# Designing an antibody Fv against a DUF2783 domain-containing protein

The target is a DUF2783 domain-containing protein: MSAPKYSLSDILERLYNNQLALEAAIMELTLLVESQGHAETGGNIRGALQAIGNNEGHIRQGLAKLMLQHRGDA

The starting Fv, with VH and VL each numbered sequentially: VH: EVQLVESGGGLVQPGGSLRLSCAASGFTFDVYGMTWVRQAPGKGLEWVSVILKDGETSYADSVKGRFTISRHNSKNTLFLQMNSLRAEDTAVYYCARHHSEFMPIVWGQGTTVTVSS VL: DIQMTQSPSSLSASVGDRVTITCRASQSVSLGVNWYQQKPGKAPKLLIFATSIRLTGAPSRFSGSGSGTDFTLTISSLQPEDFATYYCQQFDLLLTFTFGQGTKLEIK

Co-folded model of the target and the binder:
Amino acid sequence: MSAPKYSLSDILERLYNNQLALEAAIMELTLLVESQGHAETGGNIRGALQAIGNNEGHIRQGLAKLMLQHRGDA
Amino acid sequence: EVQLVESGGGLVQPGGSLRLSCAASGFTFDVYGMTWVRQAPGKGLEWVSVILKDGETSYADSVKGRFTISRHNSKNTLFLQMNSLRAEDTAVYYCARHHSEFMPIVWGQGTTVTVSS
Amino acid sequence: DIQMTQSPSSLSASVGDRVTITCRASQSVSLGVNWYQQKPGKAPKLLIFATSIRLTGAPSRFSGSGSGTDFTLTISSLQPEDFATYYCQQFDLLLTFTFGQGTKLEIK
């Protein structure tokens, strides 16, 4: 039985999932803040989300390679 | 107001081609990923293709090699070029805007493609 | 190639009922599943992101859970506006997306 349950790639995948959940949560708060008339604050938050989004593709691609490499080593 | 409006659907014969457009307004287009999802009459949803803000693309196996997703950021428009059309491509085609890579949250109303002889 | 199988295909229920819809993947799903609601003639609406996260417009009576191959959507007390078709969708690191075949929820 292969047991890479606590491998580096498994941990990184969970961290990536946490990032996705945080992005969703922050967007919900951003929509609320904007609906209350705080457009400048909403815009600043969207700018920060954009910075996170700029890295998403690279992180996803790297994680996919790590998952395939790990699966091949099992 | 955030809106997505699909166009370009119609009747086409098998083997033919169509180009769908999705016009976006009310938001900064070039910082969002976009997707196409289709639904055959009386059937379920089927993902077709995605294009991310950096231009990375992916396709469902059923359309790979026949369909091409693209975007023209200065015109706020998403495209789906559909070649070698088959009867099973008959569907309503929706475009959607992603918040992040996997969250298609804003949807258009769809455009109908009918492939029959 | 991951296939998503929903059960039941259709369901009749009364207002106030607790409803559970299941989605089973042919292989383990590492990033989770999305859940969509669709009413006739309308575009789909994303209710639940990544297994359990409700998005704007998803009432708290909707909840999602699961891991691996087995995922559920639960409506704790069915309301008249909840009669619709529901879809699960997996997504993965290679940007592939697969929908379940749908579950039609009808008023009894």
């Amino acid at each position: 039985m292969s047991a890479p349950k606590y491998s580096l790639s498994d941990i990184l995948e969970r961290l990536y999932n946490n990032q996705l959940a945080l992005e969703a949560a922050i967007m919900e708060l951003t929509l609320l803040v904007e609906s209350q008339g705080h457009a400048e604050t909403g815009g600043n938050i969207r700018g920060a989300l954009q910075a996170i989004g700029n890295n998403e593709g690279h992180i996803r691609q790297g994680l996919a390679k790590l998952m395939l490499q790990h699966r091949g080593d099992a | 107001e955030v809106q997505l409006v699909e166009s370009g659907g119609g009747l086409v014969q098998p083997g033919g081609s169509l180009r769908l457009s999705c016009a976006a307004s009310g938001f900064t287009f070039d910082v969002y990923g976009m997707t196409w999802v289709r639904q055959a009459p009386g059937k379920g949803l089927e993902w077709v293709s995605v294009i991310l803000k950096d231009g990375e693309t992916s396709y469902a196996d059923s359309v790979k090699g026949r369909f091409t997703i693209s975007r023209h950021n200065s015109k706020n428009t998403l495209f789906l070029q559909m070649n070698s059309l088959r009867a099973e491509d008959t569907a309503v085609y929706y475009c959607a805007r992603h918040h992040s890579e996997f969250m298609p949250i804003v949807w258009g109303q769809g455009t109908t493609v009918t492939v029959s002889s | 190639d991951i296939q998503m199988t929903q059960s039941p295909s259709s369901l009749s229920a009364s207002v106030g009922d607790r409803v559970t819809i299941t989605c089973r993947a042919s292989q383990s799903v590492s990033l989770g599943v999305n859940w969509y609601q669709q009413k006739p003639g309308k575009a789909p609406k994303l209710l639940i992101f990544a297994t359990s996260i409700r998005l704007t417009g998803a009432p708290s009576r909707f909840s999602g859970s699961g891991s691996g191959t087995d995922f559920t959507l639960t409506i704790s007390s069915l309301q008249p506006e909840d009669f619709a078709t529901y879809y699960c969708q997996q997504f993965d690191l290679l940007l592939t997306f697969t929908f379940g075949q749908g579950t039609k929820l009808e008023i009894k």

Every structure described here, and every gain, loss or tie in binding, is computed rather than measured.

1. True or false: changing VH Ser100 to Tyr weakens binding. True, binding is predicted to weaken. This CDR-H3 serine only brushes target Glu23 and Glu56, and with tyrosine the Fv has no reliable placement on the target. A large ring may not fit where the small serine sits. The starting design remains the running best.

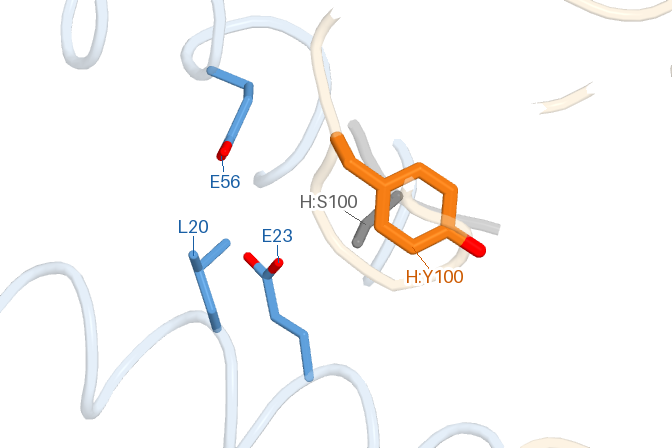
VH Ser100 to Tyr, with the old side chain in gray, the new one in orange and target Leu20, Glu23 and Glu56 in blue. In every panel, a dashed line is a polar contact in that particular model; the text follows the consensus of the predictions, so the two can differ.

2. Could changing VH Leu52 to Ala, Lys53 to Arg and Ser58 to Asn, plus VL Ser52 to Asp, boost affinity? No, predicted binding falls, and the set is dropped. In CDR-H2, Lys53 rests against target Gly53 and hydrogen-bonds to its backbone, while Leu52 grazes target Arg60. Neither serine has a steady contact. The new complex is too uncertain to interpret, so no single change can be blamed.

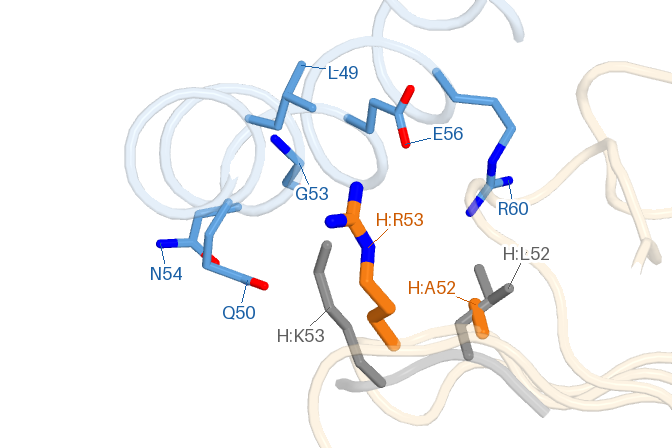
VH Lys53 to Arg and Leu52 to Ala, laid onto the earlier pose, with target Gly53, Asn54, Glu56 and Arg60.

3. Could changing VH Phe29 to Glu and VH Glu56 to Gln cost the binder some grip? No, the modelled grip tightens, and this becomes the running best. In CDR-H2, Gln56 hydrogen-bonds to target Arg60, replacing a salt bridge there and contacts with target Gln61. Position 29, in CDR-H1, has no steady contact before or after. Elsewhere, VH His99 meets target Leu31 and VL Leu94 meets target Met67, while VH Glu101 releases target Tyr16 and Arg60. The added packing may help, but neither change is tested alone.

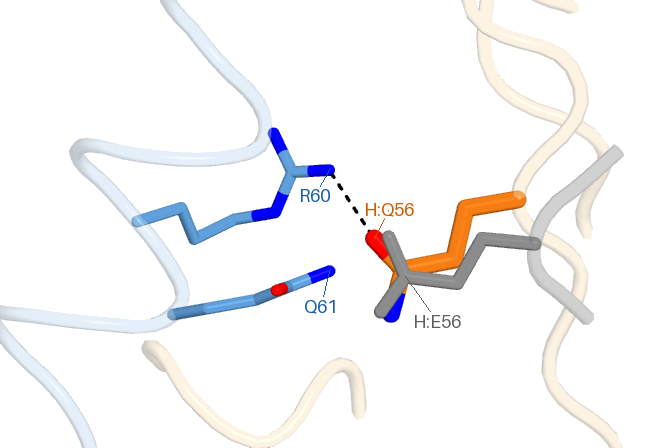
VH Glu56 to Gln, with target Arg60 and Gln61.

4. True or false: changing VH Asp30 to Gly and Ser100 to Phe, plus VL Leu31 to Trp and Leu94 to Gly, weakens binding. True, and the predicted loss is large. Beforehand, VL Leu31 lies against target Tyr16 and VL Leu94 against target Met67, while the VH residues make only glancing contact. Afterwards, no dependable pose emerges. A ring at VH position 100 is again a suspect, though replacing either leucine could also hurt.

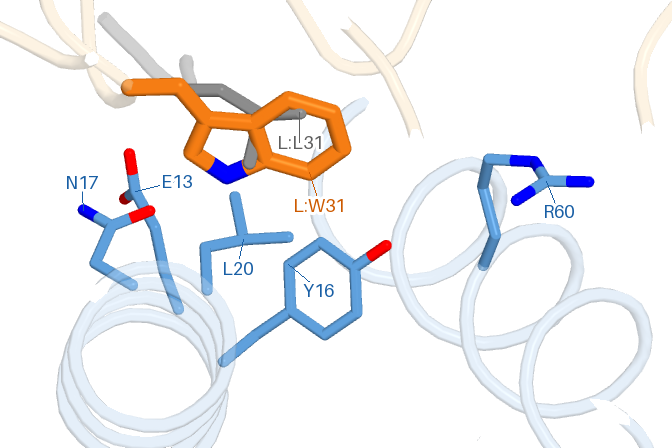
VL Leu31 to Trp, with target Glu13, Tyr16, Asn17, Leu20 and Arg60.

5. Could changing VL Phe49 to Met strengthen binding? No, computed binding drops, so the running best keeps phenylalanine. This framework ring sits against target Ala24, whereas methionine leans on target Leu20. VH Tyr32 and Glu101 gain contacts, but VL Leu94 leaves target Met67. In this setting, the flexible chain may cover the small alanine less well than the ring does.

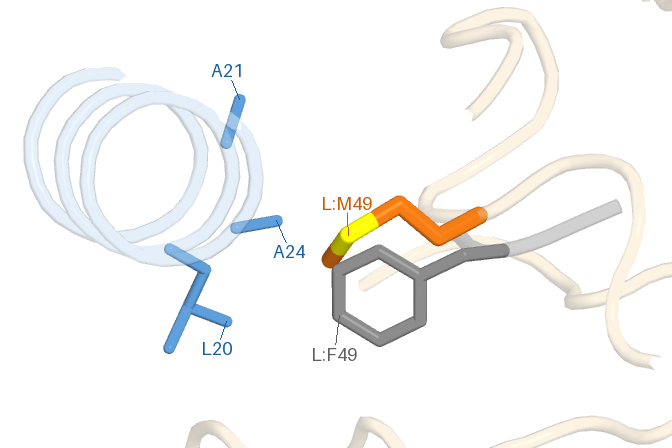
VL Phe49 to Met, with target Leu20, Ala21 and Ala24.

6. Could changing VH Tyr32 to His loosen the grip? No, the predicted grip stays about the same, and the running best stands. In CDR-H1, tyrosine has no steady partner and histidine only skims target Arg46, so probably little is at stake. Shifts elsewhere, including a salt bridge from VH Lys53 to target Glu56, bring no clear net gain.

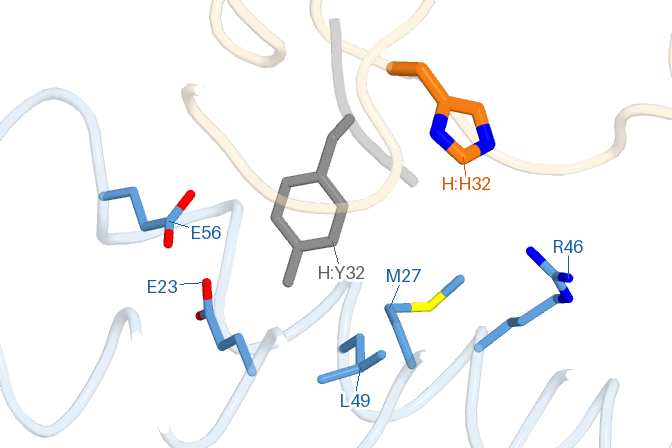
VH Tyr32 to His, with target Glu23, Met27, Arg46, Leu49 and Glu56.

7. True or false: changing VH Glu29 to Trp makes a weaker binder. True, in the prediction, so glutamate stays. Neither side chain holds the target steadily. VL Leu94 loses target Met67, while VH Gln56 and Glu101 gain polar contacts. These shifts do not explain the loss, although an effect on the shape of CDR-H1 is possible.

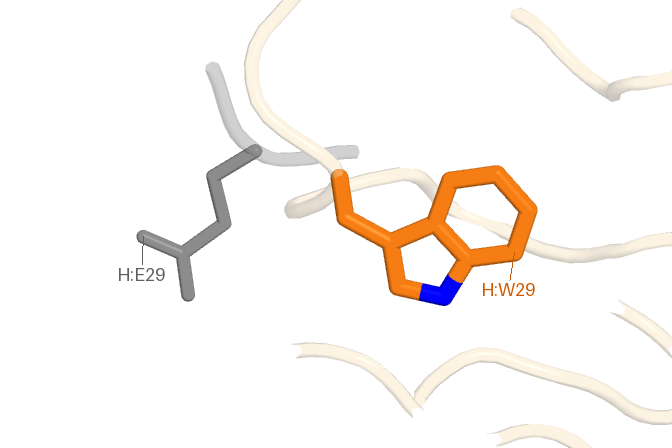
VH Glu29 to Trp, with the old binder laid onto the new pose and no target residue near enough to draw.

8. Could changing VH Tyr32 to Phe and VL Leu93 to Trp raise affinity? No, it is expected to fall. Leu93 in CDR-L3 nestles among target Glu13, Tyr16, Arg60, Leu63 and Ala64. Tryptophan keeps those neighbours and reaches target Met67, which VL Leu94 loses. VH position 32 remains without a steady contact. The bulky indole may crowd a site that leucine already fills, though the two changes cannot be separated.

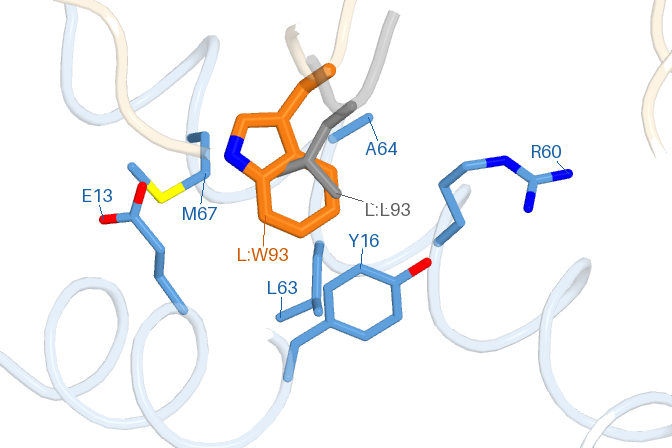
VL Leu93 to Trp, with target Glu13, Tyr16, Arg60, Leu63, Ala64 and Met67.

9. Could changing VL Phe49 to Ile cost some grip? Yes, the modelled grip loosens sharply. Isoleucine hardly reaches target Ala24, which the ring covers, and VL Leu31 also loses target Tyr16. Since methionine does less harm, reach and shape seem to matter: isoleucine is hydrophobic too, but it is shorter and branches close to the backbone.

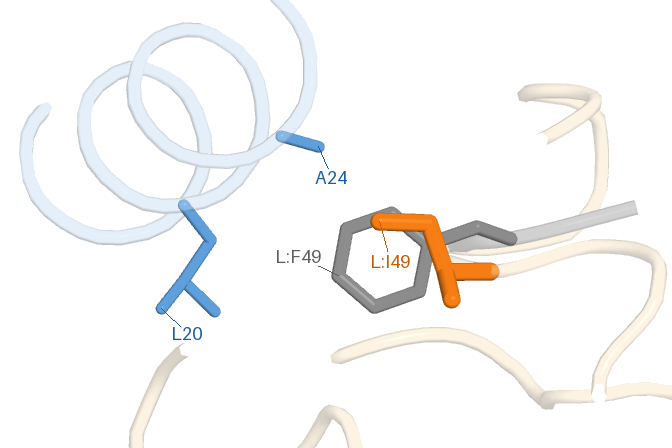
VL Phe49 to Ile, with target Leu20 and Ala24.

10. True or false: changing VL Leu94 to Phe weakens binding. False; predicted binding barely shifts, and leucine is kept. This CDR-L3 position trades target Met67 for Ala64 and Leu68, and VH Gln56 adds a hydrogen bond to target Gln61. One hydrophobic contact appears to stand in for another along the same helix.

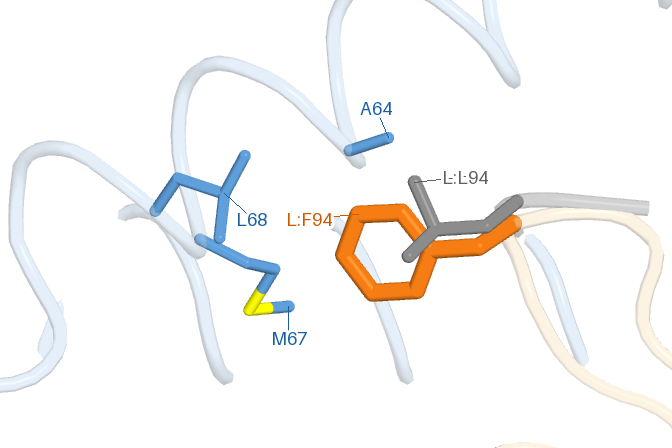
VL Leu94 to Phe, with target Ala64, Met67 and Leu68.

11. Could changing VH Tyr32 to Phe and Asp54 to Asn, plus VL Phe91 to Ile and Leu95 to Ile, boost binding? No, computed binding declines. VH Phe32 gains target Met27, but neutral Asn54 in CDR-H2 gives up a salt bridge to target Arg60. In CDR-L3, Ile95 draws back from that arginine and Ile91 loses a faint touch on target Leu20. The missing salt bridge is a plausible cause, but is not isolated.

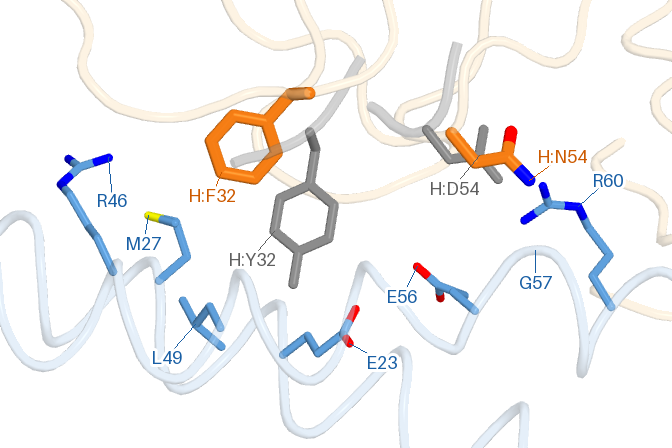
VH Asp54 to Asn and Tyr32 to Phe, with target Met27, Arg46, Gly57 and Arg60.

12. Could changing VL Leu95 to Val weaken the hold? No, the predicted hold is much as before, and the running best is unchanged. Leucine presses against target Arg60, while the shorter valine just grazes it. VH Lys53 also stops packing against target Gly53. Neither contact seems to contribute much.

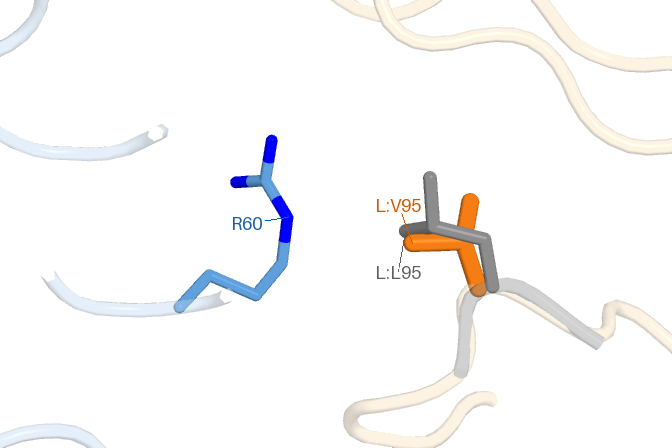
VL Leu95 to Val, with target Arg60.

13. True or false: changing VH Tyr32 to Trp makes a weaker binder. False, it is predicted to bind more strongly and becomes the running best. Where tyrosine has no steady contact, tryptophan lies against target Glu23, Leu49 and Gly53. VH Asp54 gains a hydrogen bond to target Gln61 and VH Glu101 regains its salt bridge to target Arg60, although VL Leu94 leaves target Met67. The larger ring probably spans a gap that tyrosine and histidine leave open.

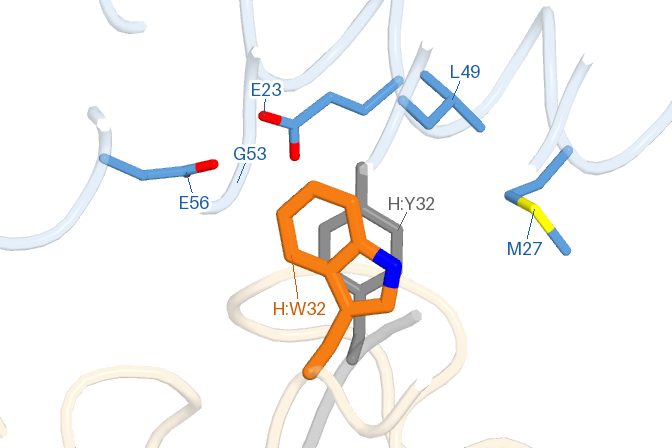
VH Tyr32 to Trp, with target Glu23, Met27, Leu49, Gly53 and Glu56.

14. Could changing VH Val31 to Ile and Phe102 to Leu, plus VL Phe49 to Met and Phe91 to Tyr, boost affinity? Yes, predicted affinity rises, and all four join the running best. VH Ile31 reaches target Leu49, and VH Leu102 in CDR-H3 keeps target Tyr16 and Leu20. VL Tyr91, with its added hydroxyl, hydrogen-bonds to target Asn17, and VL Met49 adds target Ala21 to Leu20 and Ala24. VH Trp32 leaves target Gly53 but gains Met27 and hydrogen bonds to target Glu23 and Glu56. Met49 alone hurts in design 5, so either its new surroundings suit it or the other changes outweigh it.

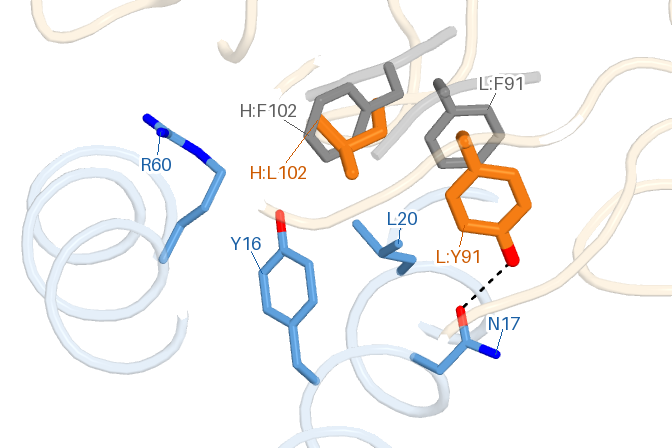
VH Phe102 to Leu and VL Phe91 to Tyr, with target Tyr16, Asn17, Leu20 and Arg60.

15. Could changing VL Leu31 to Ile and VL Leu93 to Tyr cost some grip? Yes, the computed grip is far looser, and neither is kept. In CDR-L1, Ile31 retains a backbone hydrogen bond to target Asn17 but loses the packing against target Glu13, Tyr16 and Asn17. VL Tyr93 exchanges target Glu13 for Arg60 and Met67, and VH Trp32 loses its hydrogen bonds. Together, the new shapes may nudge the whole Fv out of position.

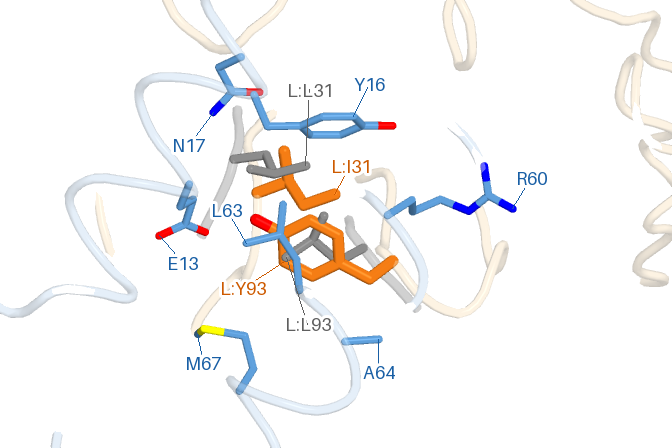
VL Leu93 to Tyr and Leu31 to Ile, with target Glu13, Tyr16, Asn17, Arg60 and Met67.

Design 14 is the best overall, with far better predicted binding than the start, although its modelled interface is only moderately certain. It carries VH Glu29, Ile31, Trp32, Gln56 and Leu102, plus VL Met49 and Tyr91.

Its sequence: VH: EVQLVESGGGLVQPGGSLRLSCAASGFTEDIWGMTWVRQAPGKGLEWVSVILKDGQTSYADSVKGRFTISRHNSKNTLFLQMNSLRAEDTAVYYCARHHSELMPIVWGQGTTVTVSS VL: DIQMTQSPSSLSASVGDRVTITCRASQSVSLGVNWYQQKPGKAPKLLIMATSIRLTGAPSRFSGSGSGTDFTLTISSLQPEDFATYYCQQYDLLLTFTFGQGTKLEIK

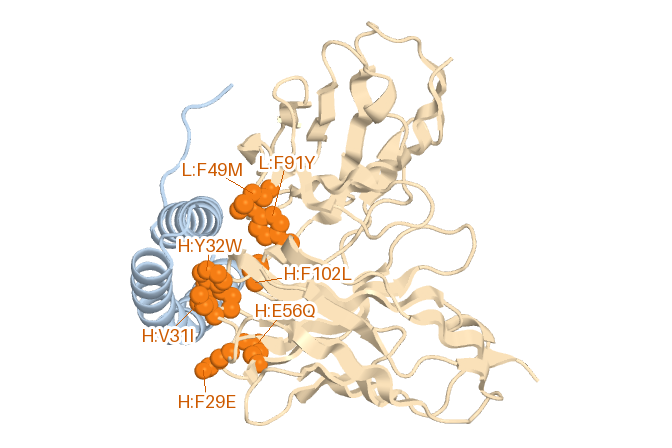
The final complex, with the target in pale blue, the binder in pale orange and side chains that differ from the start as orange spheres.

On this helical target, the predictions favor well-fitted hydrophobic side chains backed by polar contacts. VL Leu31, VL Leu93 and VH Leu102 surround target Tyr16. VL position 49 needs the reach of phenylalanine or, in the final setting, methionine to cover target Leu20 and Ala24. Tryptophan at VH position 32, the only gain traced to a single change, packs against target Met27 and Leu49 while hydrogen-bonding to nearby glutamates. Target Arg60 is met by acidic VH Asp54 and Glu101 and neutral VH Gln56, and target Asn17 by VL Tyr91.

The predictions tolerate Phe at VL position 94 and Val at VL position 95. They disfavor a ring in place of the small VH Ser100, Trp at VH position 29 and Ile at VL position 49. More tentatively, since these changes come in groups, they argue against aromatics at VL position 93, replacing VL Leu31 and removing the charge of VH Asp54.